Substitutions in a nanobody designed against a conserved actinomycete protein

The nanobody covered a patch of β-strands and a connecting loop on its target, a conserved protein from Actinomycetes. This surface mixed nonpolar valine and proline side chains with charged ones, mainly lysine and arginine. All structures and outcomes described here were computed, and none was measured in an experiment.

Target sequence: MQLPQWLARFNRYVTNPIQRLWAGWLPAFAILEHVGRRSGKPYRTPLNVFSADVDGRAGVAILLTYGPNRDWLKNITAAGGGRMRRYGKTFGVANPRRLTKAEAAPYVSSRWRPVFARLPFDEAVLLTKAD

Starting nanobody: QVQLQESGGGLVQAGGSLRLSCAASGRTVSDYTMGWFRQAPGKEREFVATVNPDGDWIVYADFVKGRFTLSRDNAKNMVYLQMNSLKPEDTAVYYCGAFKPGYDEDYDDDDDYWGQGTQVTVSS

Modelled complex:
């Protein structure tokens, strides 16, 4: 299942307070900082992220709630990563890896894996912490 | 009111090196993403390299990989671009830019600052 792209654009107008209330059902809310792949300009994109262990390294899993055709995903793919603010801390993220939800689920922390697996979305991106 | 001043441009033979500097004045740019851009005649301005405010995340355009190194010194309010192995295709006016991050729809170009540019010419 993929949310429509117009909803993604609409959510950009909705402030973080409303989105925080909605995301209370998800394990964590984070801000991805990424750089425009053509413009070089900095952007921020709010995302819900799951803690993950990517081959022994700390990381995050992000469900593609609006599908893979998103500028933030294209930008971090071109740059090989970005920066993420989560729980008041900022850290690097690298090596974006696009997977189906089923393929990504084993990487998600065991506490949140059942929630991750039950959400009605088809694809995810794994990132490793670079710091 | 940030003013950016580029320096270090000039004429260099292919394979040579130049170091561009960007001095910021008016106020500190320590919370800005800083970058270099270039524009050759008849082409659109293109991104060369950017660095985040903390200085720990640098992004290069694909054509630059391995040849240019971007750095910043927040204490001196300076940004540098070391350009090595220069090619005639690198001939352009190079601009320093300063940008604040924003959400896609909330991005306000009024917070962008640009320098006047410095010419880099690479002869074959």
């Amino acid at each position: 299942m993929q949310l429509p792209q117009w909803l993604a654009r609409f959510n950009r107008y909705v402030t973080n307070p409303i989105q925080r209330l909605w995301a209370g059902w998800l394990p964590a809310f984070a801000i991805l900082e990424h750089v425009g792949r053509r413009s070089g300009k900095p952007y921020r994109t709010p995302l819900n992220v799951f803690s993950a262990d990517v081959d022994g390294r700390a990381g995050v899993a992000i469900l593609l709630t609006y599908g893979p055709n998103r500028d933030w995903l294209k930008n971090i793919t071109a740059a090989g990563g970005g920066r993420m603010r989560r729980y008041g801390k900022t850290f690097g993220v690298a090596n974006p890896r696009r997977l189906t939800k089923a393929e990504a689920a084993p990487y998600v922390s065991s506490r949140w894996r059942p929630v991750f697996a039950r959400l009605p979305f088809d694809e995810a991106v794994l990132l490793t912490k670079a710091d | 009111q940030v003013q950016l001043q580029e320096s270090g441009g000039g004429l260099v033979q292919a394979g040579g090196s130049l170091r561009l500097s960007c001095a910021a004045s008016g106020r500190t740019v320590s919370d800005y993403t800083m970058g270099w851009f270039r524009q050759a005649p008849g082409k659109e301005r293109e991104f060369v390299a950017t660095v985040n405010p903390d200085g720990d995340w640098i992004v290069y355009a694909d054509f630059v990989k391995g040849r240019f190194t971007l750095s910043r010194d927040n204490a001196k309010n300076m940004v540098y671009l070391q350009m090595n192995s220069l090619k005639p295709e690198d001939t352009a006016v190079y601009y320093c830019g300063a940008f604040k991050p924003g959400y896609d729809e909330d991005y306000d170009d009024d917070d962008d600052y640009w320098g006047q540019g410095t010419q880099v010419t690479v002869s074959s």

Residues were numbered sequentially along each chain, without an antibody numbering scheme. Each step introduced substitutions into the current lead, the best nanobody up to that point.

Step 1 combined Asp56Leu in CDR2 with Tyr103Asn and Glu105Lys in CDR3. Asp56 and Glu105 had formed salt bridges with target Arg83 and Arg12, respectively, and Tyr103 had rested against target Arg44 and Pro46. Where these substitutions were made, predicted affinity fell steeply. The variant could not be placed reliably on the target. Losing an aromatic ring and adding positive charge near arginines may both have contributed.

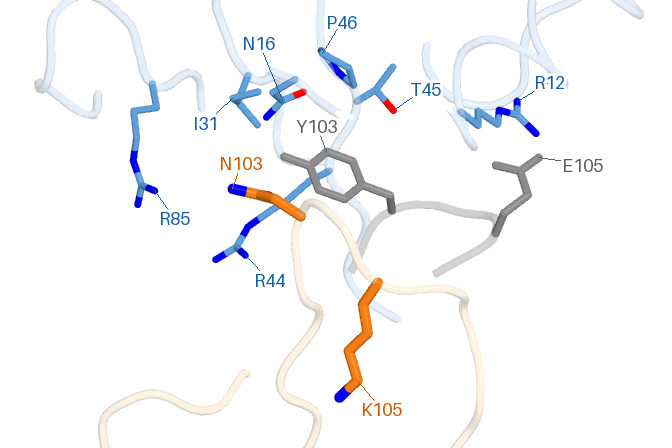
Tyr103Asn and Glu105Lys laid onto the earlier pose near target Arg12, Arg44 and Pro46, with old side chains gray, new ones orange and target residues blue. In every panel, a dashed line is a polar contact in that particular model; the text goes by what most predictions agree on, which may be fewer bonds.

Step 2 paired Thr33Ile in CDR1 with Trp57Tyr in CDR2. Thr33 had touched target Pro42, while Trp57 had spread across target Glu33, His34, Val35, Gly82 and Arg83. Modelled binding was far worse than that of the current lead, and no dependable pose emerged. The smaller tyrosine ring may have covered these strands less well, although its effect was not isolated.

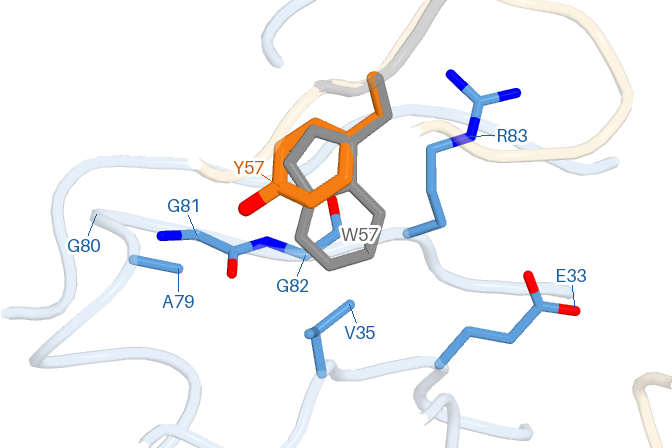
Trp57Tyr laid onto the earlier pose beside target Glu33, Val35 and Arg83.

Step 3 introduced Trp57Ile at the same strand-covering position, along with Asp104Ile in CDR3, where the aspartate had only grazed target Arg12, Tyr43 and Arg44. With this pair, the nanobody's predicted hold loosened. Its new contacts were uncertain, but a branched aliphatic side chain was plausibly a poor replacement for the broad, flat indole.

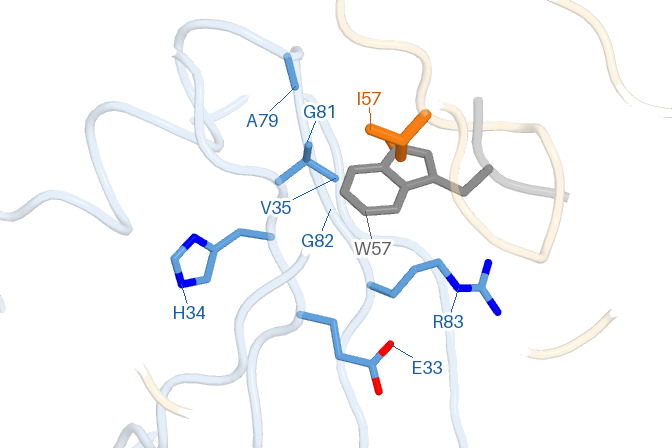
Trp57Ile among target Glu33, His34, Val35 and Arg83.

Step 4 made Lys100Ser and Asp112Asn in CDR3. Lys100 had brushed target Pro42, and Asp112 had formed a salt bridge with target Lys41. Computed binding went down sharply, leaving the pose unresolved. Asparagine resembles aspartate in shape but lacks its charge, so loss of the salt bridge was a likely contributor.

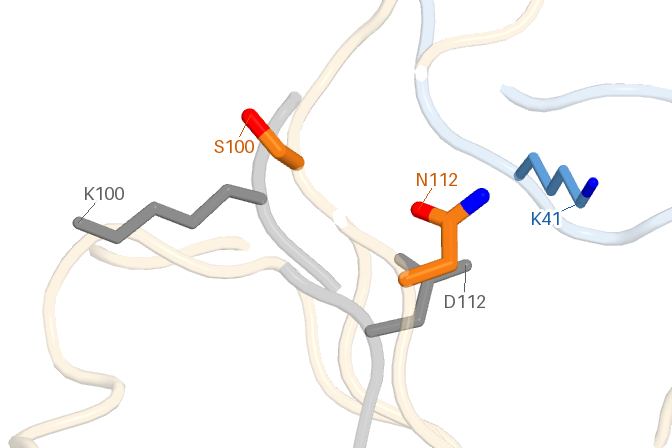
Asp112Asn and Lys100Ser with target Lys41.

Step 5 joined Asn52Asp in CDR2 to Phe99Ala in CDR3. Asn52 had made marginal contact with target Arg83, whereas Phe99 had lain against target Lys41 and Pro42. In this variant, predicted recognition was much poorer than in the current lead. No trustworthy complex was obtained, though trimming the ring to a methyl group would be expected to leave a gap in the interface.

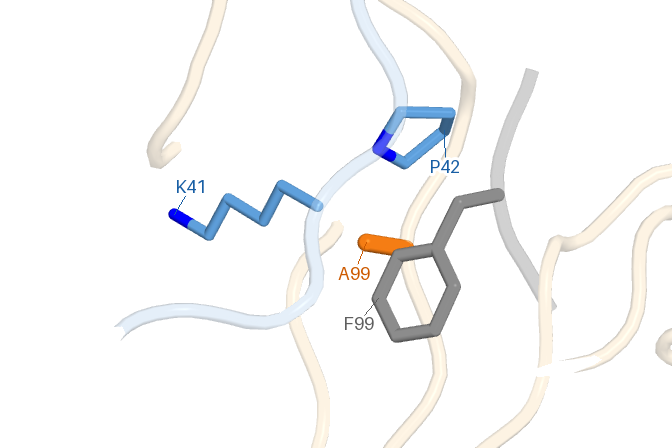
Phe99Ala beside target Lys41 and Pro42.

Step 6 combined Thr33Gln, Asn52Asp and Tyr103Phe. On the target, Thr33 had met Pro42, Asn52 had just reached Arg83, and Tyr103 had leaned on Arg44 and Pro46. Where these changes were made, computed affinity dropped greatly, and the binding geometry was unclear. Asn52Asp was shared with step 5 and might have been a liability, but it was never tested alone.

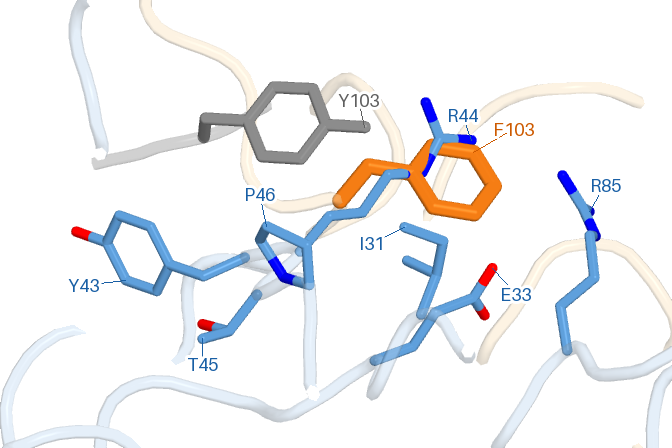
Tyr103Phe laid onto the earlier pose near target Ile31, Arg44 and Pro46.

Step 7 brought together Asn52Ser, Trp57Gln and Asp104Val. Trp57 had covered the target strands around Val35 and Gly82, while the other two residues had made only glancing contacts. Predicted binding was far weaker than that of the current lead, with no settled pose. Exchanging the indole for a flexible polar side chain probably cost packing, in keeping with steps 2 and 3.

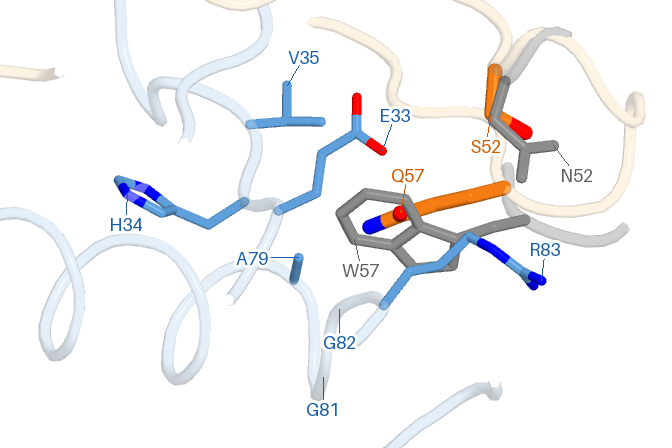
Trp57Gln and Asn52Ser near target Glu33, Val35 and Arg83.

Step 8 tested Lys100Asn and Tyr103Trp. The lysine had scarcely reached target Pro42, and the tyrosine had sat against target Arg44 and Pro46. With these substitutions, the modelled hold on the target loosened. The larger ring may have fitted poorly, but the pose was too uncertain to establish a cause.

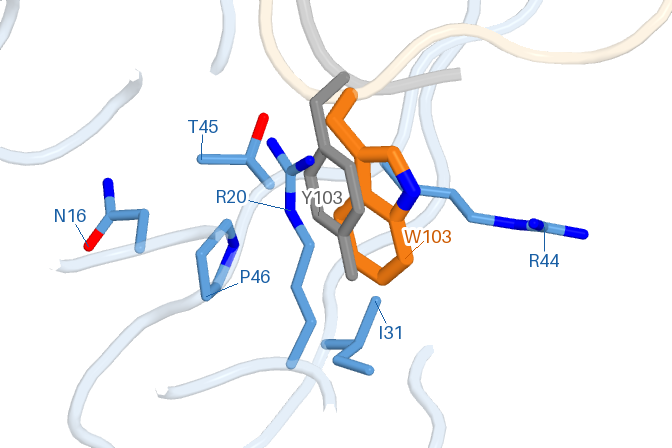
Tyr103Trp near target Asn16, Arg20, Arg44 and Pro46.

Step 9 made Asn52Gly and Asp104Glu, replacing residues that had lightly touched target Arg83 and the area around target Arg44, respectively. Predicted binding went down, and the variant had no reliable placement. The slight original contacts did not explain the loss.

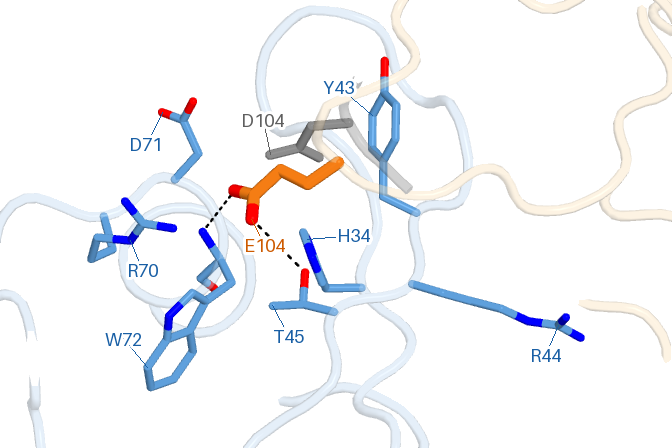
Asp104Glu near target Tyr43, Arg44, Arg70 and Asp71.

Step 10 paired Gly102Ile with Asp104Leu in CDR3. The backbone of Gly102 had hydrogen-bonded to that of target Arg44, which Asp104 had only skimmed. In this variant, computed recognition was far poorer than in the current lead. No clear pose was found. Two bulky hydrophobic side chains may have disturbed the loop shape needed for backbone pairing.

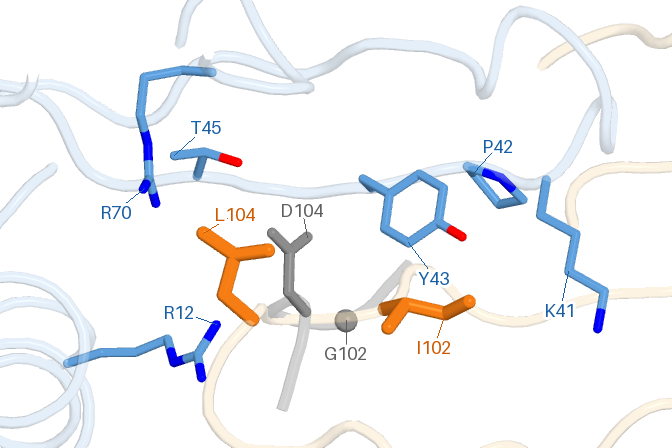
Gly102Ile and Asp104Leu near target Arg12, Pro42 and Tyr43.

Step 11 introduced Thr33Tyr, Phe99Tyr and Lys100Tyr. All three original residues had touched target Pro42, Lys100 only faintly, and Phe99 had also contacted target Lys41. Where these substitutions were made, predicted affinity climbed steeply, and the variant became the current lead. Tyr33 kept the Pro42 contact and added a hydrogen bond to target Glu33. Tyr99 also lay against Pro42, while Tyr100 hardly reached it. Elsewhere, nanobody Thr50 moved from target Gly40 to Val35, and framework Trp114 came against target Lys41. Tyr33 offered the most direct rationale, with a ring suited to proline and a hydroxyl suited to a carboxylate, but the three contributions were not separated.

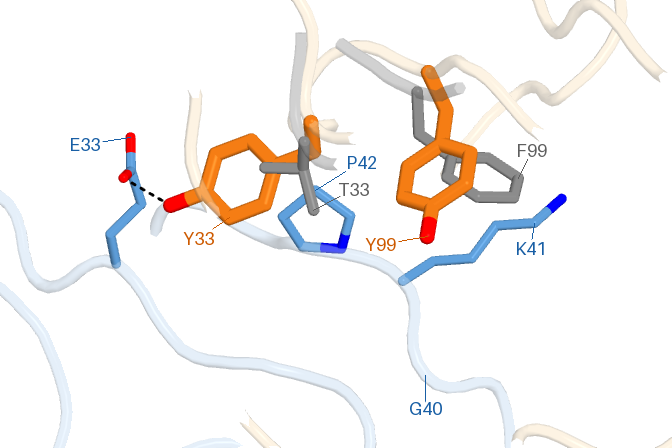
Thr33Tyr and Phe99Tyr with target Glu33, Gly40, Lys41 and Pro42.

Step 12 added Glu105Val and Asp112Ile to this new lead, in which Glu105 lay against the like-charged target Asp71 and Asp112 still paired with target Lys41. Modelled binding was far worse than that of the current lead. Val105 touched target Arg9, and Ile112 contacted Lys41 without balancing its charge. Nanobody Asp104 lost contact with target Arg12, as did Trp114 with Lys41. Together with step 4, this suggested that Lys41 was best met by an acidic partner at position 112.

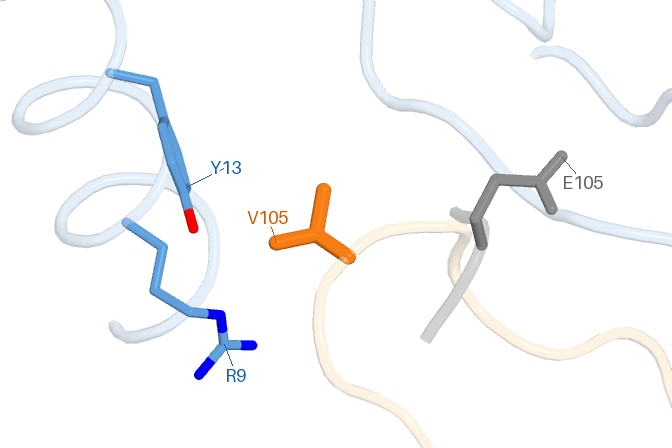
Glu105Val near target Arg9 and Tyr13, with the old binder laid onto the new pose.

Step 13 tested Tyr103Val and Asp106Gln in CDR3. Tyr103 had rested on target Arg44, and Asp106 had grazed target Arg12 and Tyr13. With this pair, the predicted hold was essentially unchanged, and the lead was retained. Val103 made only faint contact with target Asn16, Arg20 and Arg44, while Gln106 lay against Tyr13 and hydrogen-bonded to it. Nanobody Asp104 and Glu105 gained salt bridges to target Arg70, and Glu105 hydrogen-bonded to the backbone of target Asp71, but nanobody Val59 left target Ala79. The new polar contacts may have offset the lost packing.

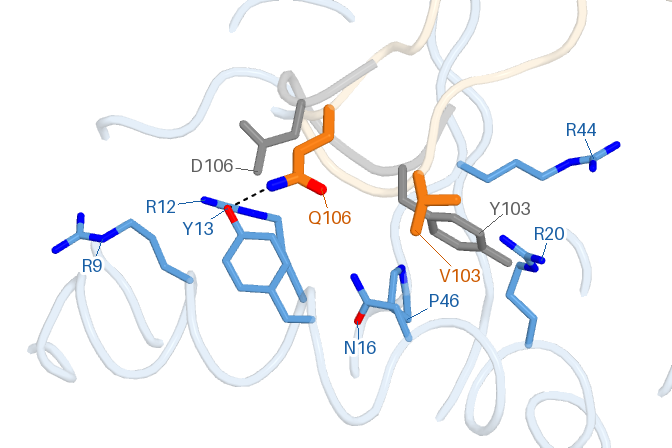
Tyr103Val and Asp106Gln near target Arg12, Tyr13, Asn16 and Arg44.

Step 14 made Gly102Lys and Glu105Asp. In the current lead, Gly102 had formed backbone hydrogen bonds with target Pro42 and Arg44, and Glu105 had pressed close to target Asp71. Computed binding went up, and both substitutions were carried forward. Lys102 preserved the backbone bonds, so glycine was not required there, and Asp105 made no persistent target contact. Shortening the acidic side chain may have eased repulsion from Asp71, although the lysine could also have contributed.

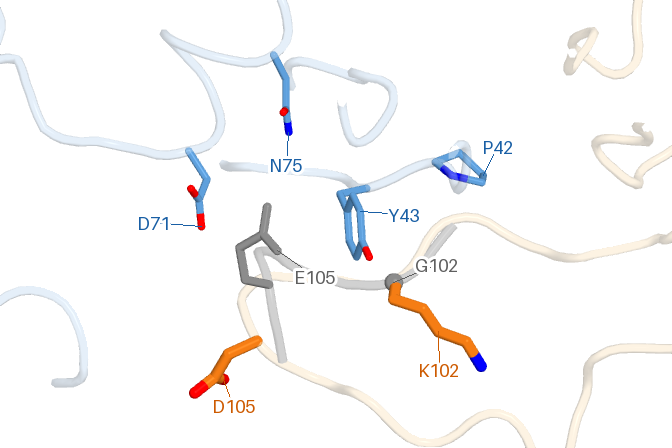
Gly102Lys and Glu105Asp with target Pro42, Tyr43, Asp71 and Asn75.

Step 15 combined Asp56Ser, Asp105Gln and Asp108Ser. Asp56 had formed a salt bridge with target Arg83, while the two CDR3 aspartates had no lasting contact with the target. Where these changes were made, predicted affinity was roughly preserved, and the lead stayed as it was. Ser56 only brushed Arg83, Gln105 settled against target Tyr43 and Asp71, and Ser108 remained unengaged. Either the salt bridge mattered little or the glutamine made up for it.

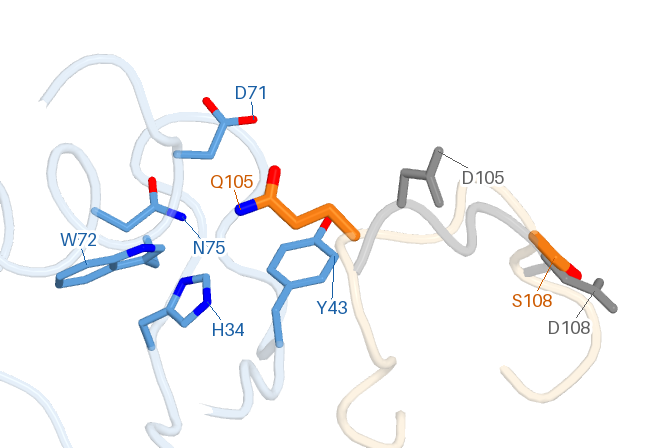
Asp105Gln and Asp108Ser with target Tyr43, Asp71 and Trp72.

Step 16 applied only Asp56Ser and Asp108Ser, again replacing the partner of target Arg83 and an aspartate without steady contacts. Modelled binding was on par with that of the current lead, and neither substitution was kept. Ser56 again grazed Arg83, and Ser108 found no partner. Compensation by Gln105 therefore seemed unnecessary, and the Arg83 salt bridge appeared dispensable in this background.

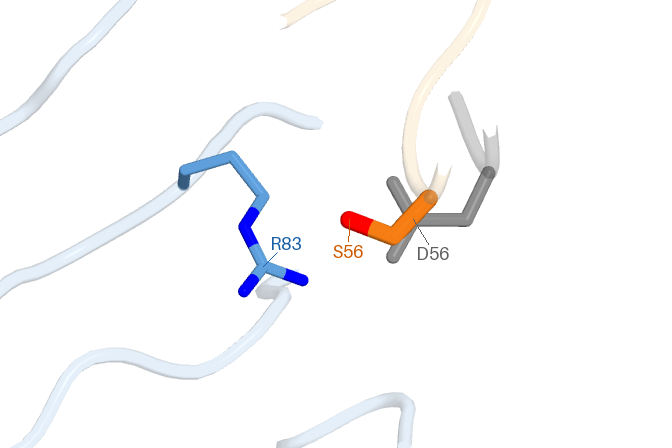
Asp56Ser beside target Arg83.

The best design overall came from step 14 and carried Thr33Tyr, Phe99Tyr, Lys100Tyr, Gly102Lys and Glu105Asp. It was predicted to bind far better than the starting nanobody, and its interface was modelled with moderate confidence.

Final nanobody: QVQLQESGGGLVQAGGSLRLSCAASGRTVSDYYMGWFRQAPGKEREFVATVNPDGDWIVYADFVKGRFTLSRDNAKNMVYLQMNSLKPEDTAVYYCGAYYPKYDDDYDDDDDYWGQGTQVTVSS

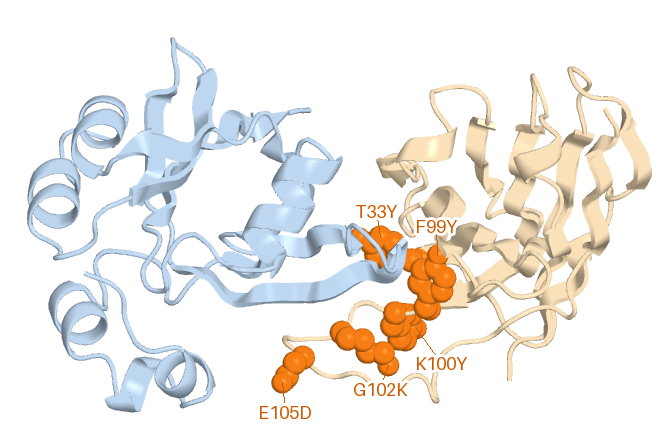
The final complex, with the target pale blue, the nanobody pale orange and side chains that differ from the start shown as orange spheres.

Overall, the predictions favored aromatic side chains around target Pro42, with nanobody Tyr33 also hydrogen-bonding to target Glu33 and Tyr99 reaching target Lys41. Tyr100 arrived with them but had no clear contact role. They also favored Trp57 across target His34, Val35, Gly82 and Arg83, supported by Thr50 and Val59, and an acidic residue at position 112 opposite Lys41. Framework Phe37, Phe47 and Trp114 covered the target from Ser39 to Lys41. In CDR3, Pro101 lay against target Glu33, Pro42 and Arg44, and the backbone at positions 102 and 104 paired with the target strand carrying Arg44.

The changes to avoid, each inferred from combined substitutions, were shrinking the side chain at 57 or 99, neutralizing Asp112, placing bulky hydrophobic residues at 102 and 104, and possibly holding a long acidic side chain at 105 against target Asp71. Every variant that replaced Asn52 or Asp104 also fared worse, which argued for keeping both. The predictions were more permissive at 56 and 108, which accepted serine, at 105, which accepted aspartate or glutamine, and at 103, which accepted valine when accompanied by Gln106.